# Editing a minibinder against an Enterococcus WxL domain-containing protein

Target sequence: MKKLMKVALLGITLLTVPSVTYAATYLSAFSLSLPGANTSVSTGLGQTKETSGANGQILVTVSKQKFDARQTDEQGNSGDWRRQISKGDTAGLPGNSNQLKGDKMKLTISSNWNATTDSKNGSWKSN

Starting binder sequence: NDDDSEEEEEEEMLMILELVQDTLEMMIDVIAKLKGKNEEGQEQVLAIHQKFQDEAVQGKYKTLKQAKKVVRAIKAEVAKLQ

Folding the sequences together gives this model.
Amino acid sequence: MKKLMKVALLGITLLTVPSVTYAATYLSAFSLSLPGANTSVSTGLGQTKETSGANGQILVTVSKQKFDARQTDEQGNSGDWRRQISKGDTAGLPGNSNQLKGDKMKLTISSNWNATTDSKNGSWKSN
Amino acid sequence: NDDDSEEEEEEEMLMILELVQDTLEMMIDVIAKLKGKNEEGQEQVLAIHQKFQDEAVQGKYKTLKQAKKVVRAIKAEVAKLQ
């Protein structure tokens, strides 16, 4: 038990290396290059869902353009898109009832059709 | 004794984790409240949040005493921006 907790703490110190998962109630950093032209990219599966179907949260700290975000599990079940968020926004990330406790979760973001490539940074959690 | 020392280190790391997470969450709440009311203040809290998260991810806070000192400074600075 204590060794597993130590791994979770190390995962927090290695957020830019998505090889460990956090409990979904803890914030994970995201740093993604989002291509334009209605393209989607995702983080790694960096969070473990704590409450089935729960809504998450995103904070955007870096972005030049508006974009869409949602949380997605490893089987592809996604919450509804939170649309047109930008730097300085805090927003809920809708859950999906098929996103069950214990499922691995990632953040998915998508660009507008007329967007250019730019960096998206911030914090998110699945719960 | 060796087991006790490892347990104390693990407990301290957990307390650091919780303190860091609470502080990040507090700043998210402040960023939301400042939106549309104080844009300059919001920009400064956004920068503080990102720097603090980056430093935490890099493992820069190795003791609870060190983490508390940084968190107190963050809270004081954020209070000035509200």

All structures and binding outcomes described here were predicted by computation, and none was measured.

## Helix 1 and the surface around target L27

The first mutant combined E9→K, L17→Q, V57→K and I74→V, and was a poorer predicted binder than the starting design. Binder L17 had rested against target L9 and Y26, and binder V57 against target L14; the other two positions had no steady contact. Making two hydrophobic contacts polar may have been the cost, but the mutant could not be placed reliably.

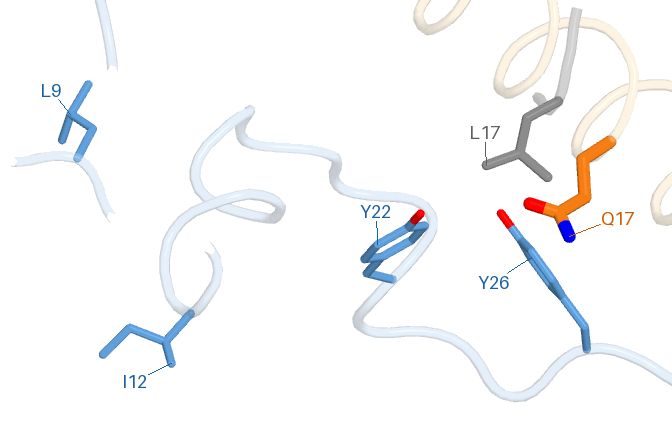
Binder L17→Q, with the old side chain gray, the new one orange, and target L9, I12, Y22 and Y26 blue. In every panel, a dashed line is a polar contact in that particular model; a bond that most other predictions lack is treated as absent in the text.

With E6→L, E25→K, I28→M and K35→N, predicted affinity decreased sharply. Binder E25 and K35 had formed salt bridges with target K125 and D89, while binder I28 lay against target L27, L59 and T90. The new pose was uncertain, but neither bridge could survive this chemistry, and a lysine at 25 might repel target K125.

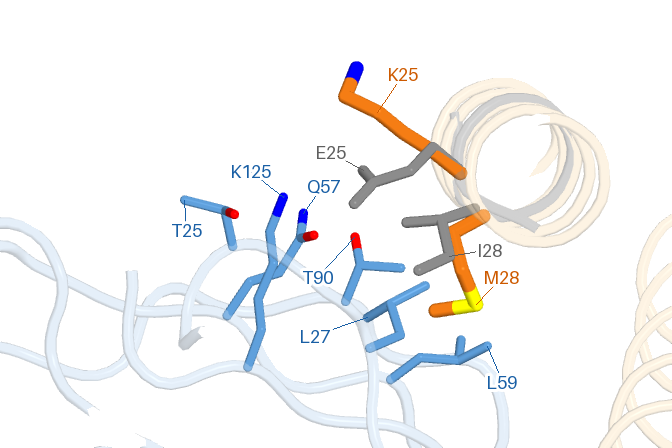
Binder I28→M and E25→K, overlaid on the earlier pose near target L27, L59, T90 and K125.

L24→F alone made a poorer predicted binder. The leucine, on helix 1, had touched target L27. Phenylalanine is also hydrophobic, so its bulk or shape was the likelier problem, though there was no dependable pose to confirm it.

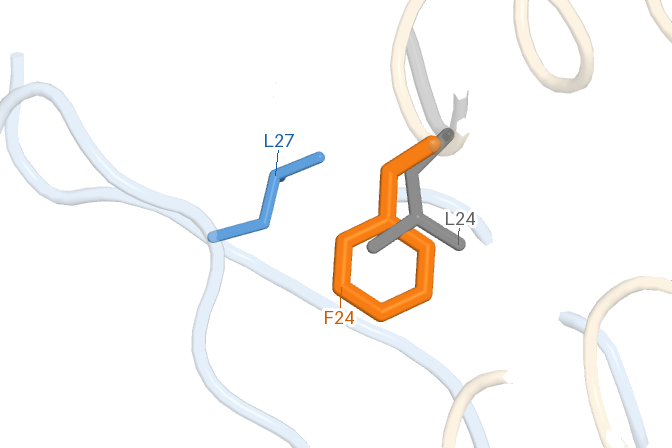
Binder L24→F beside target L27.

Pairing I28→N with Q42→S greatly decreased predicted affinity and left the binding mode unresolved. Asparagine put a polar amide where isoleucine had covered target L27, L59 and T90. On helix 2, serine was perhaps too short to replace the hydrogen bond from binder Q42 to the backbone of target G88.

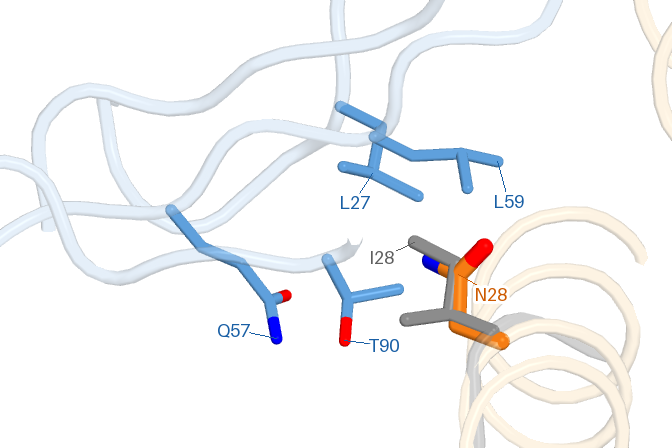
Binder I28→N, laid onto the earlier pose among target L27, Q57, L59 and T90.

The mutant with A32→Y and Q42→A was a much poorer predicted binder, with no trustworthy pose. Binder A32 had only grazed target T90, and there may have been no room for a tyrosine. Alanine at 42 also removed the side-chain amide that had bonded to target G88.

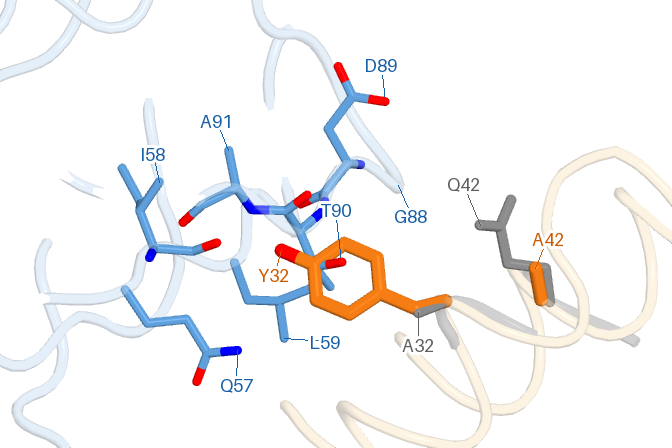
Binder A32→Y and Q42→A, superposed on the earlier pose near target G88, D89 and T90.

## Helix 2 near target A29

Q53→M increased predicted affinity substantially, and this mutant became the best design so far. The glutamine had contacted target A29 and hydrogen-bonded to target S123. Methionine gave up that bond but reached both A29 and L27 of the target, suggesting that a long, flexible, nonpolar side chain suited this patch better than an amide. Elsewhere, binder E6 picked up target K6, and binder L24 lost target L27.

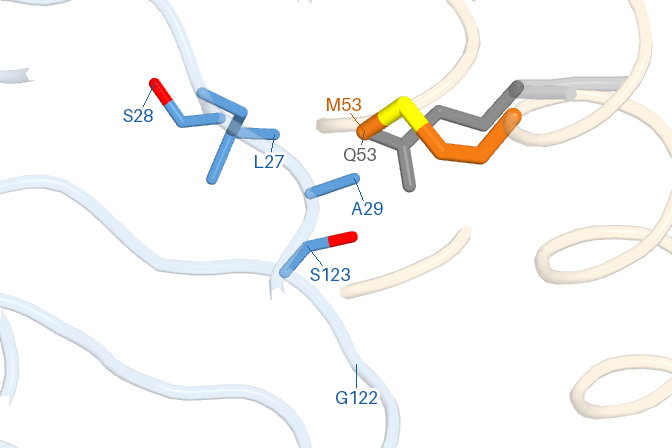
Binder Q53→M with target L27, S28, A29 and S123.

On that M53 background, V57→Q gave a far poorer predicted binder. The valine had only brushed target I12, L15 and A29, and glutamine still brushed the last two. However, the pose shifted, and binder E25 stopped packing against target L27. A larger, polar group may have fitted these nonpolar surroundings badly, although such light contacts hardly explained so large a loss.

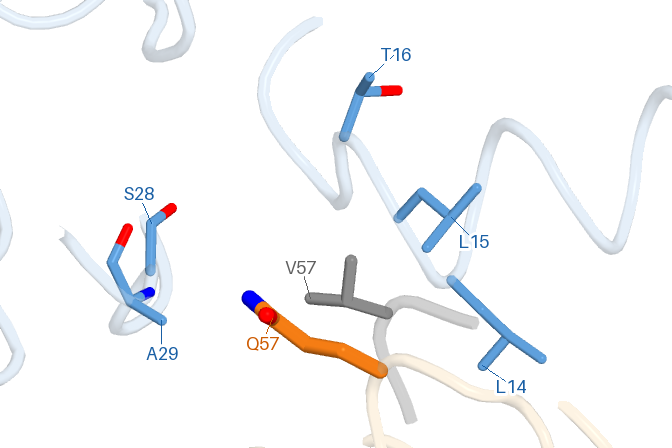
Binder V57→Q near target L14, L15, T16 and A29.

## The target Y26 region and the binder's N-terminus

Predicted affinity fell steeply with L17→Y and E43→F. Binder L17 had been nestled among target L14, L15, Y22 and Y26, where tyrosine may have been too bulky. Phenylalanine at 43 removed the charge that had paired with target K87. No reliable pose emerged, and the two effects could not be separated.

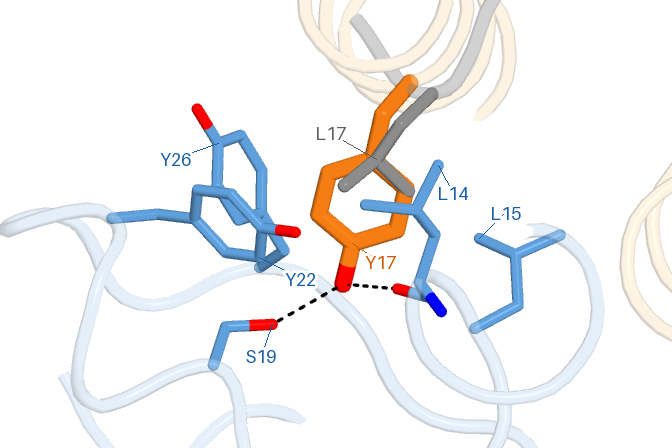
Binder L17→Y among target L14, L15, Y22 and Y26.

N1→S left predicted affinity about the same and was not kept. Neither side chain at the binder's N-terminus held a steady contact. Binder E6 lost its contact with target K6, apparently at little cost.

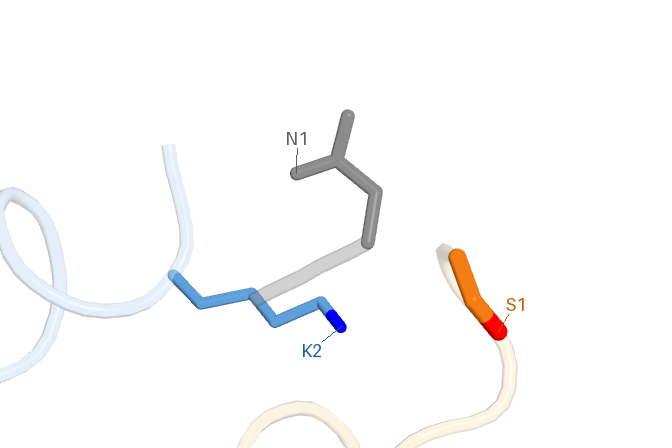
Binder N1→S shown with target K2.

Together, Q21→R, E25→A, I31→K and V57→I produced a much poorer predicted binder whose placement was uncertain. Binder Q21 had lain against target Y26 and L27 and hydrogen-bonded to the latter's backbone. Alanine at 25 removed the salt bridge to target K125, and lysine at 31 brought charge to a position that had covered target L59. Any of these could have mattered, as could the extra bulk at 57.

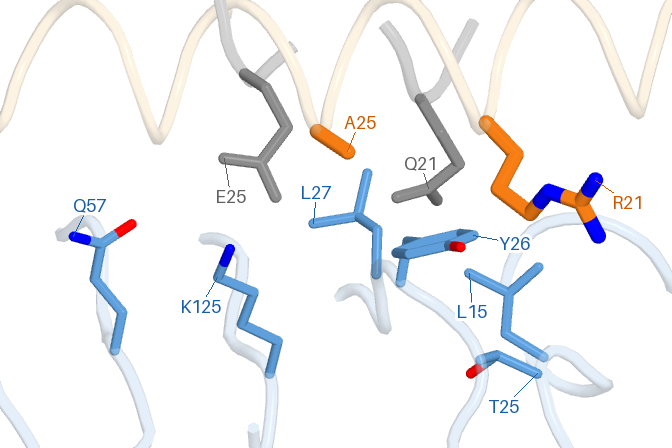
Binder Q21→R and E25→A with target Y26, L27 and K125.

## Contacts around target L59, T61 and K87

The combination of I28→P, Q42→N, E43→D and V57→K decreased predicted affinity greatly. There was no credible pose to inspect, but proline probably disturbed helix 1 where it met target L27, L59 and T90. The edits also shortened the partners of target G88 and K87 and placed a charge at binder position 57, near nonpolar target residues.

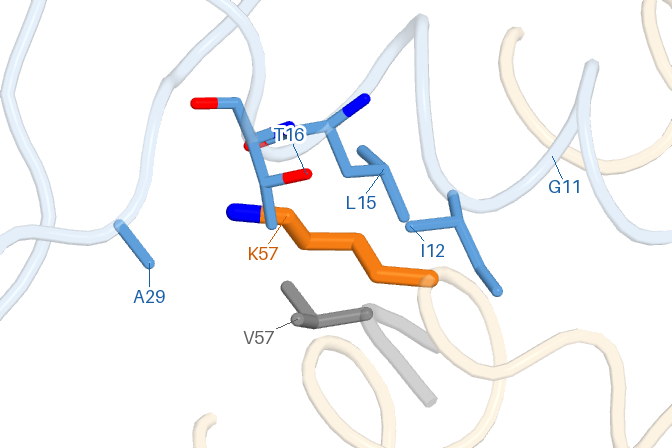
Binder V57→K, overlaid on the earlier pose near target I12, L15, T16 and A29.

A mutant carrying L17→A, E43→D, Q50→A and the reversion M53→Q was a far poorer predicted binder. Alanine at 17 touched only target L10 and Y26, and alanine at 50 lost the hydrogen bond to target T61. Glutamine at 53 kept target A29 but not L27, while aspartate at 43 still bridged to target K87. The pose moved, with binder L24 regaining target L27 as binder Q21 and E25 ceased packing against it. The reversion probably contributed, given its earlier isolated effect in the other direction.

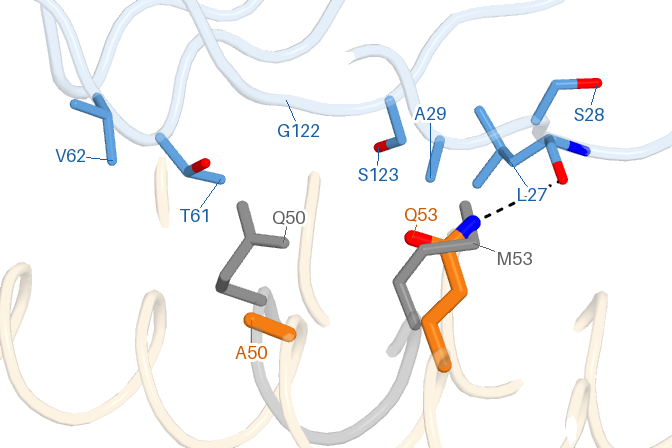
Binder M53→Q and Q50→A with target L27, A29, T61 and S123.

With E18→K, E43→D, H49→Y and Y61→F, predicted affinity increased, and all four joined M53 in the best design so far. Tyrosine at 49 kept the histidine's contact with target L59 and hydrogen bond to target S123, and added packing against target T61 and S123. Binder L24 also returned to target L27. Binder K18 and F61 had no steady contacts, and binder D43 now only skimmed target K87. The larger ring at 49 was thus a plausible source of the gain, but it was never tested alone.

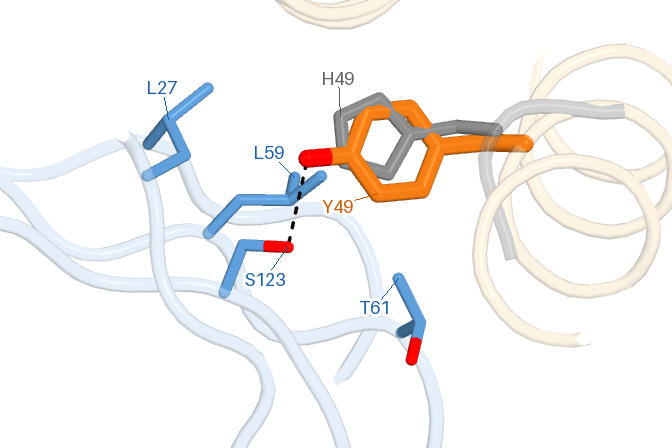
Binder H49→Y with target L27, L59, T61 and S123.

Adding E10→D and Q50→Y made a much poorer predicted binder without a well-defined pose. Binder E10 had scarcely reached target K6, whereas binder Q50 had hydrogen-bonded to target T61. Exchanging that flexible amide for a rigid ring seemed the likelier cause.

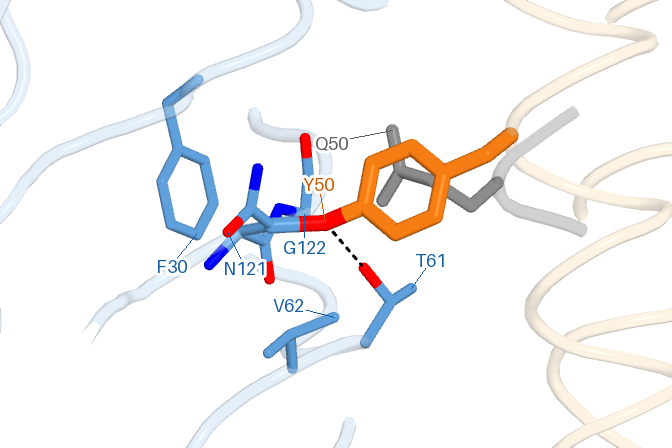
Binder Q50→Y near target F30, T61, V62 and N121.

## The target's N-terminal segment and the strand contacts

E6→A made no appreciable difference to predicted affinity and was not carried forward. The glutamate's salt bridge to target K6 disappeared and the pose shifted, which suggested that this ion pair was dispensable.

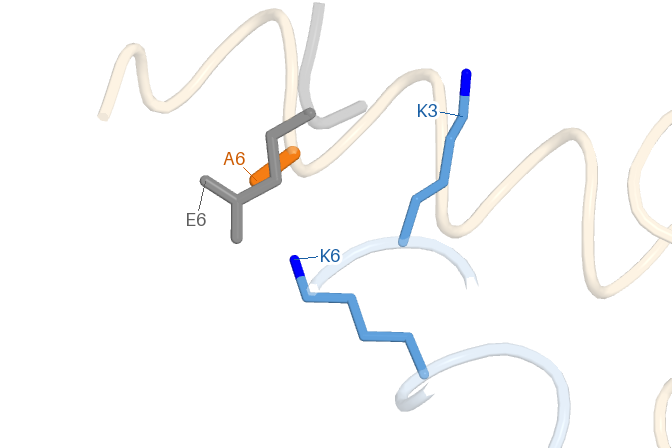
Binder E6→A beside target K3 and K6.

A large decrease in predicted affinity followed Q21→L, I28→N, L46→N and V57→I. Leucine at 21 could not supply the side-chain hydrogen bond to the backbone of target L27. The asparagines replaced nonpolar groups that had covered target L27, L59 and T90 from position 28, and target T61, K87 and G88 from position 46. These were likely costs, though the mutant's own contacts remained unknown.

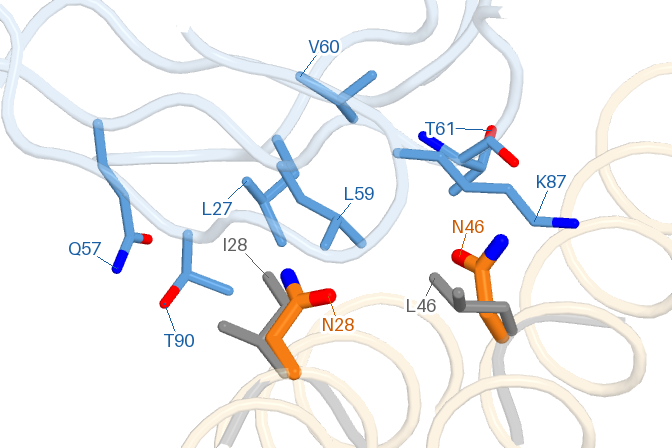
Binder L46→N and I28→N, laid onto the earlier pose near target L27, L59, T61, K87 and T90.

M53→L with V57→L gave a far poorer predicted binder. Leucine at 53 contacted target A29, just as methionine had, while leucine at 57 went beyond valine's glancing contacts to lean on target L10 and I12. The pose shifted, perhaps to accommodate the new shapes, but the contacts alone did not explain the loss.

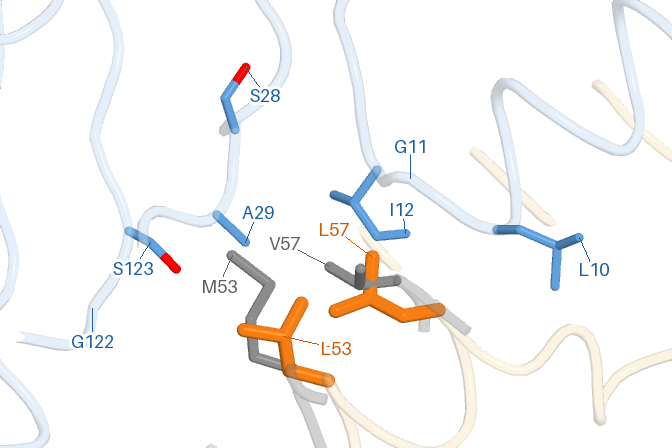
Binder M53→L and V57→L with target L10, I12, S28 and A29.

L14→A with R72→K gave a better predicted binder, and both edits entered the best design so far. Neither position, on helix 1 and helix 3 respectively, held a steady target contact before or after. The pose shifted and binder M13 gained target L9, so the benefit may have been indirect; it could not be assigned to either edit.

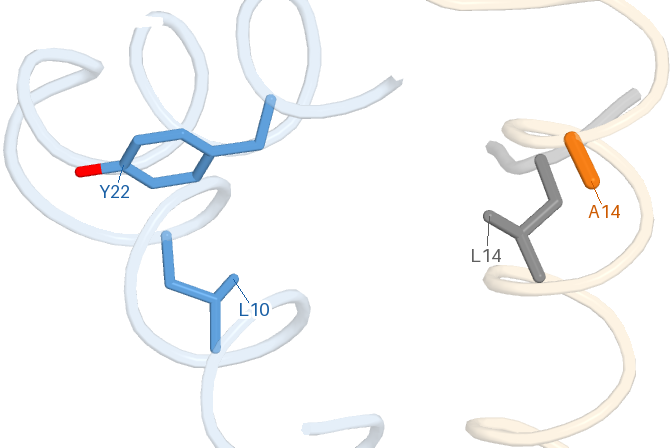
Binder L14→A shown with target L10 and Y22.

Predicted affinity decreased sharply with E10→K, I31→L, L46→E and Y49→W, and no convincing pose was found. Binder E10 had been free of steady contacts, but glutamate at 46 put a charge where leucine had covered target T61, K87 and G88. Tryptophan may have spoiled the tyrosine's fit and hydrogen bond at target S123, and leucine at 31 changed the branching next to target L59 and G88.

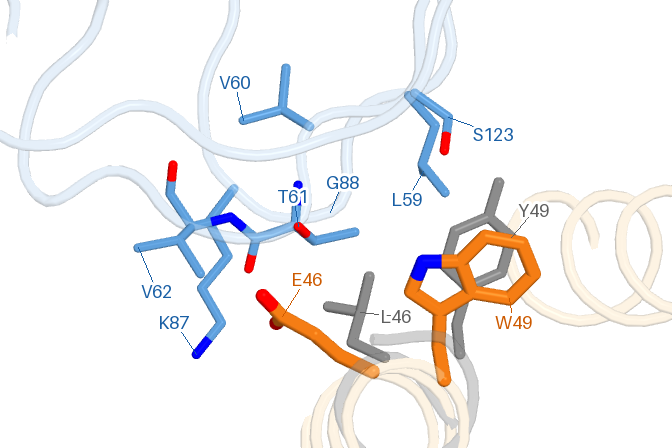
Binder Y49→W and L46→E, superposed on the earlier pose near target L59, T61, K87 and S123.

## The interface as a whole

The best design overall carried L14→A, E18→K, E43→D, H49→Y, Q53→M, Y61→F and R72→K. It was a far better predicted binder than the start, with a confidently modelled interface.

Final binder sequence: NDDDSEEEEEEEMAMILKLVQDTLEMMIDVIAKLKGKNEEGQDQVLAIYQKFMDEAVQGKFKTLKQAKKVVKAIKAEVAKLQ

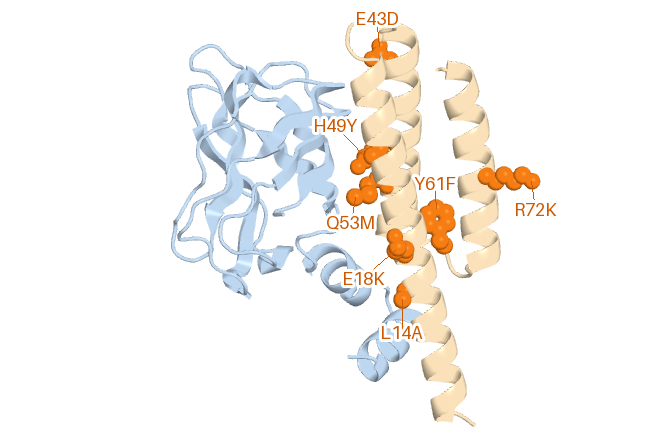
The final complex, with the target pale blue, the binder pale orange, and side chains that differ from the start as orange spheres.

The predictions favored two helices laying nonpolar side chains over the target's strands and adjoining loops. Binder L24, I28, I31 and L46 covered the surface around target L27, L59, T61 and G88, while binder L17 and M13 met target Y26 and L9. Methionine at 53, against target A29, was the only edit shown to help on its own. Tyrosine at 49, combining packing with a hydrogen bond to target S123, was favored as part of a group.

Around this core, the favored designs kept hydrogen bonds from binder Q21 and Q42 to the target backbone at L27 and G88, and from binder Q50 to target T61. They also kept salt bridges from binder E25 and K35 to target K125 and D89. These residues were only edited in combinations, so their individual worth remained uncertain. Binder positions 1 and 6 tolerated the small replacements tried.

The predictions argued most directly against phenylalanine at binder position 24 and glutamine at 57, where no mutant that replaced valine fared well. Less directly, they disfavored putting polar groups, charges or proline into the hydrophobic face, stripping away its polar partners, or assuming that one hydrophobic shape could stand in for another.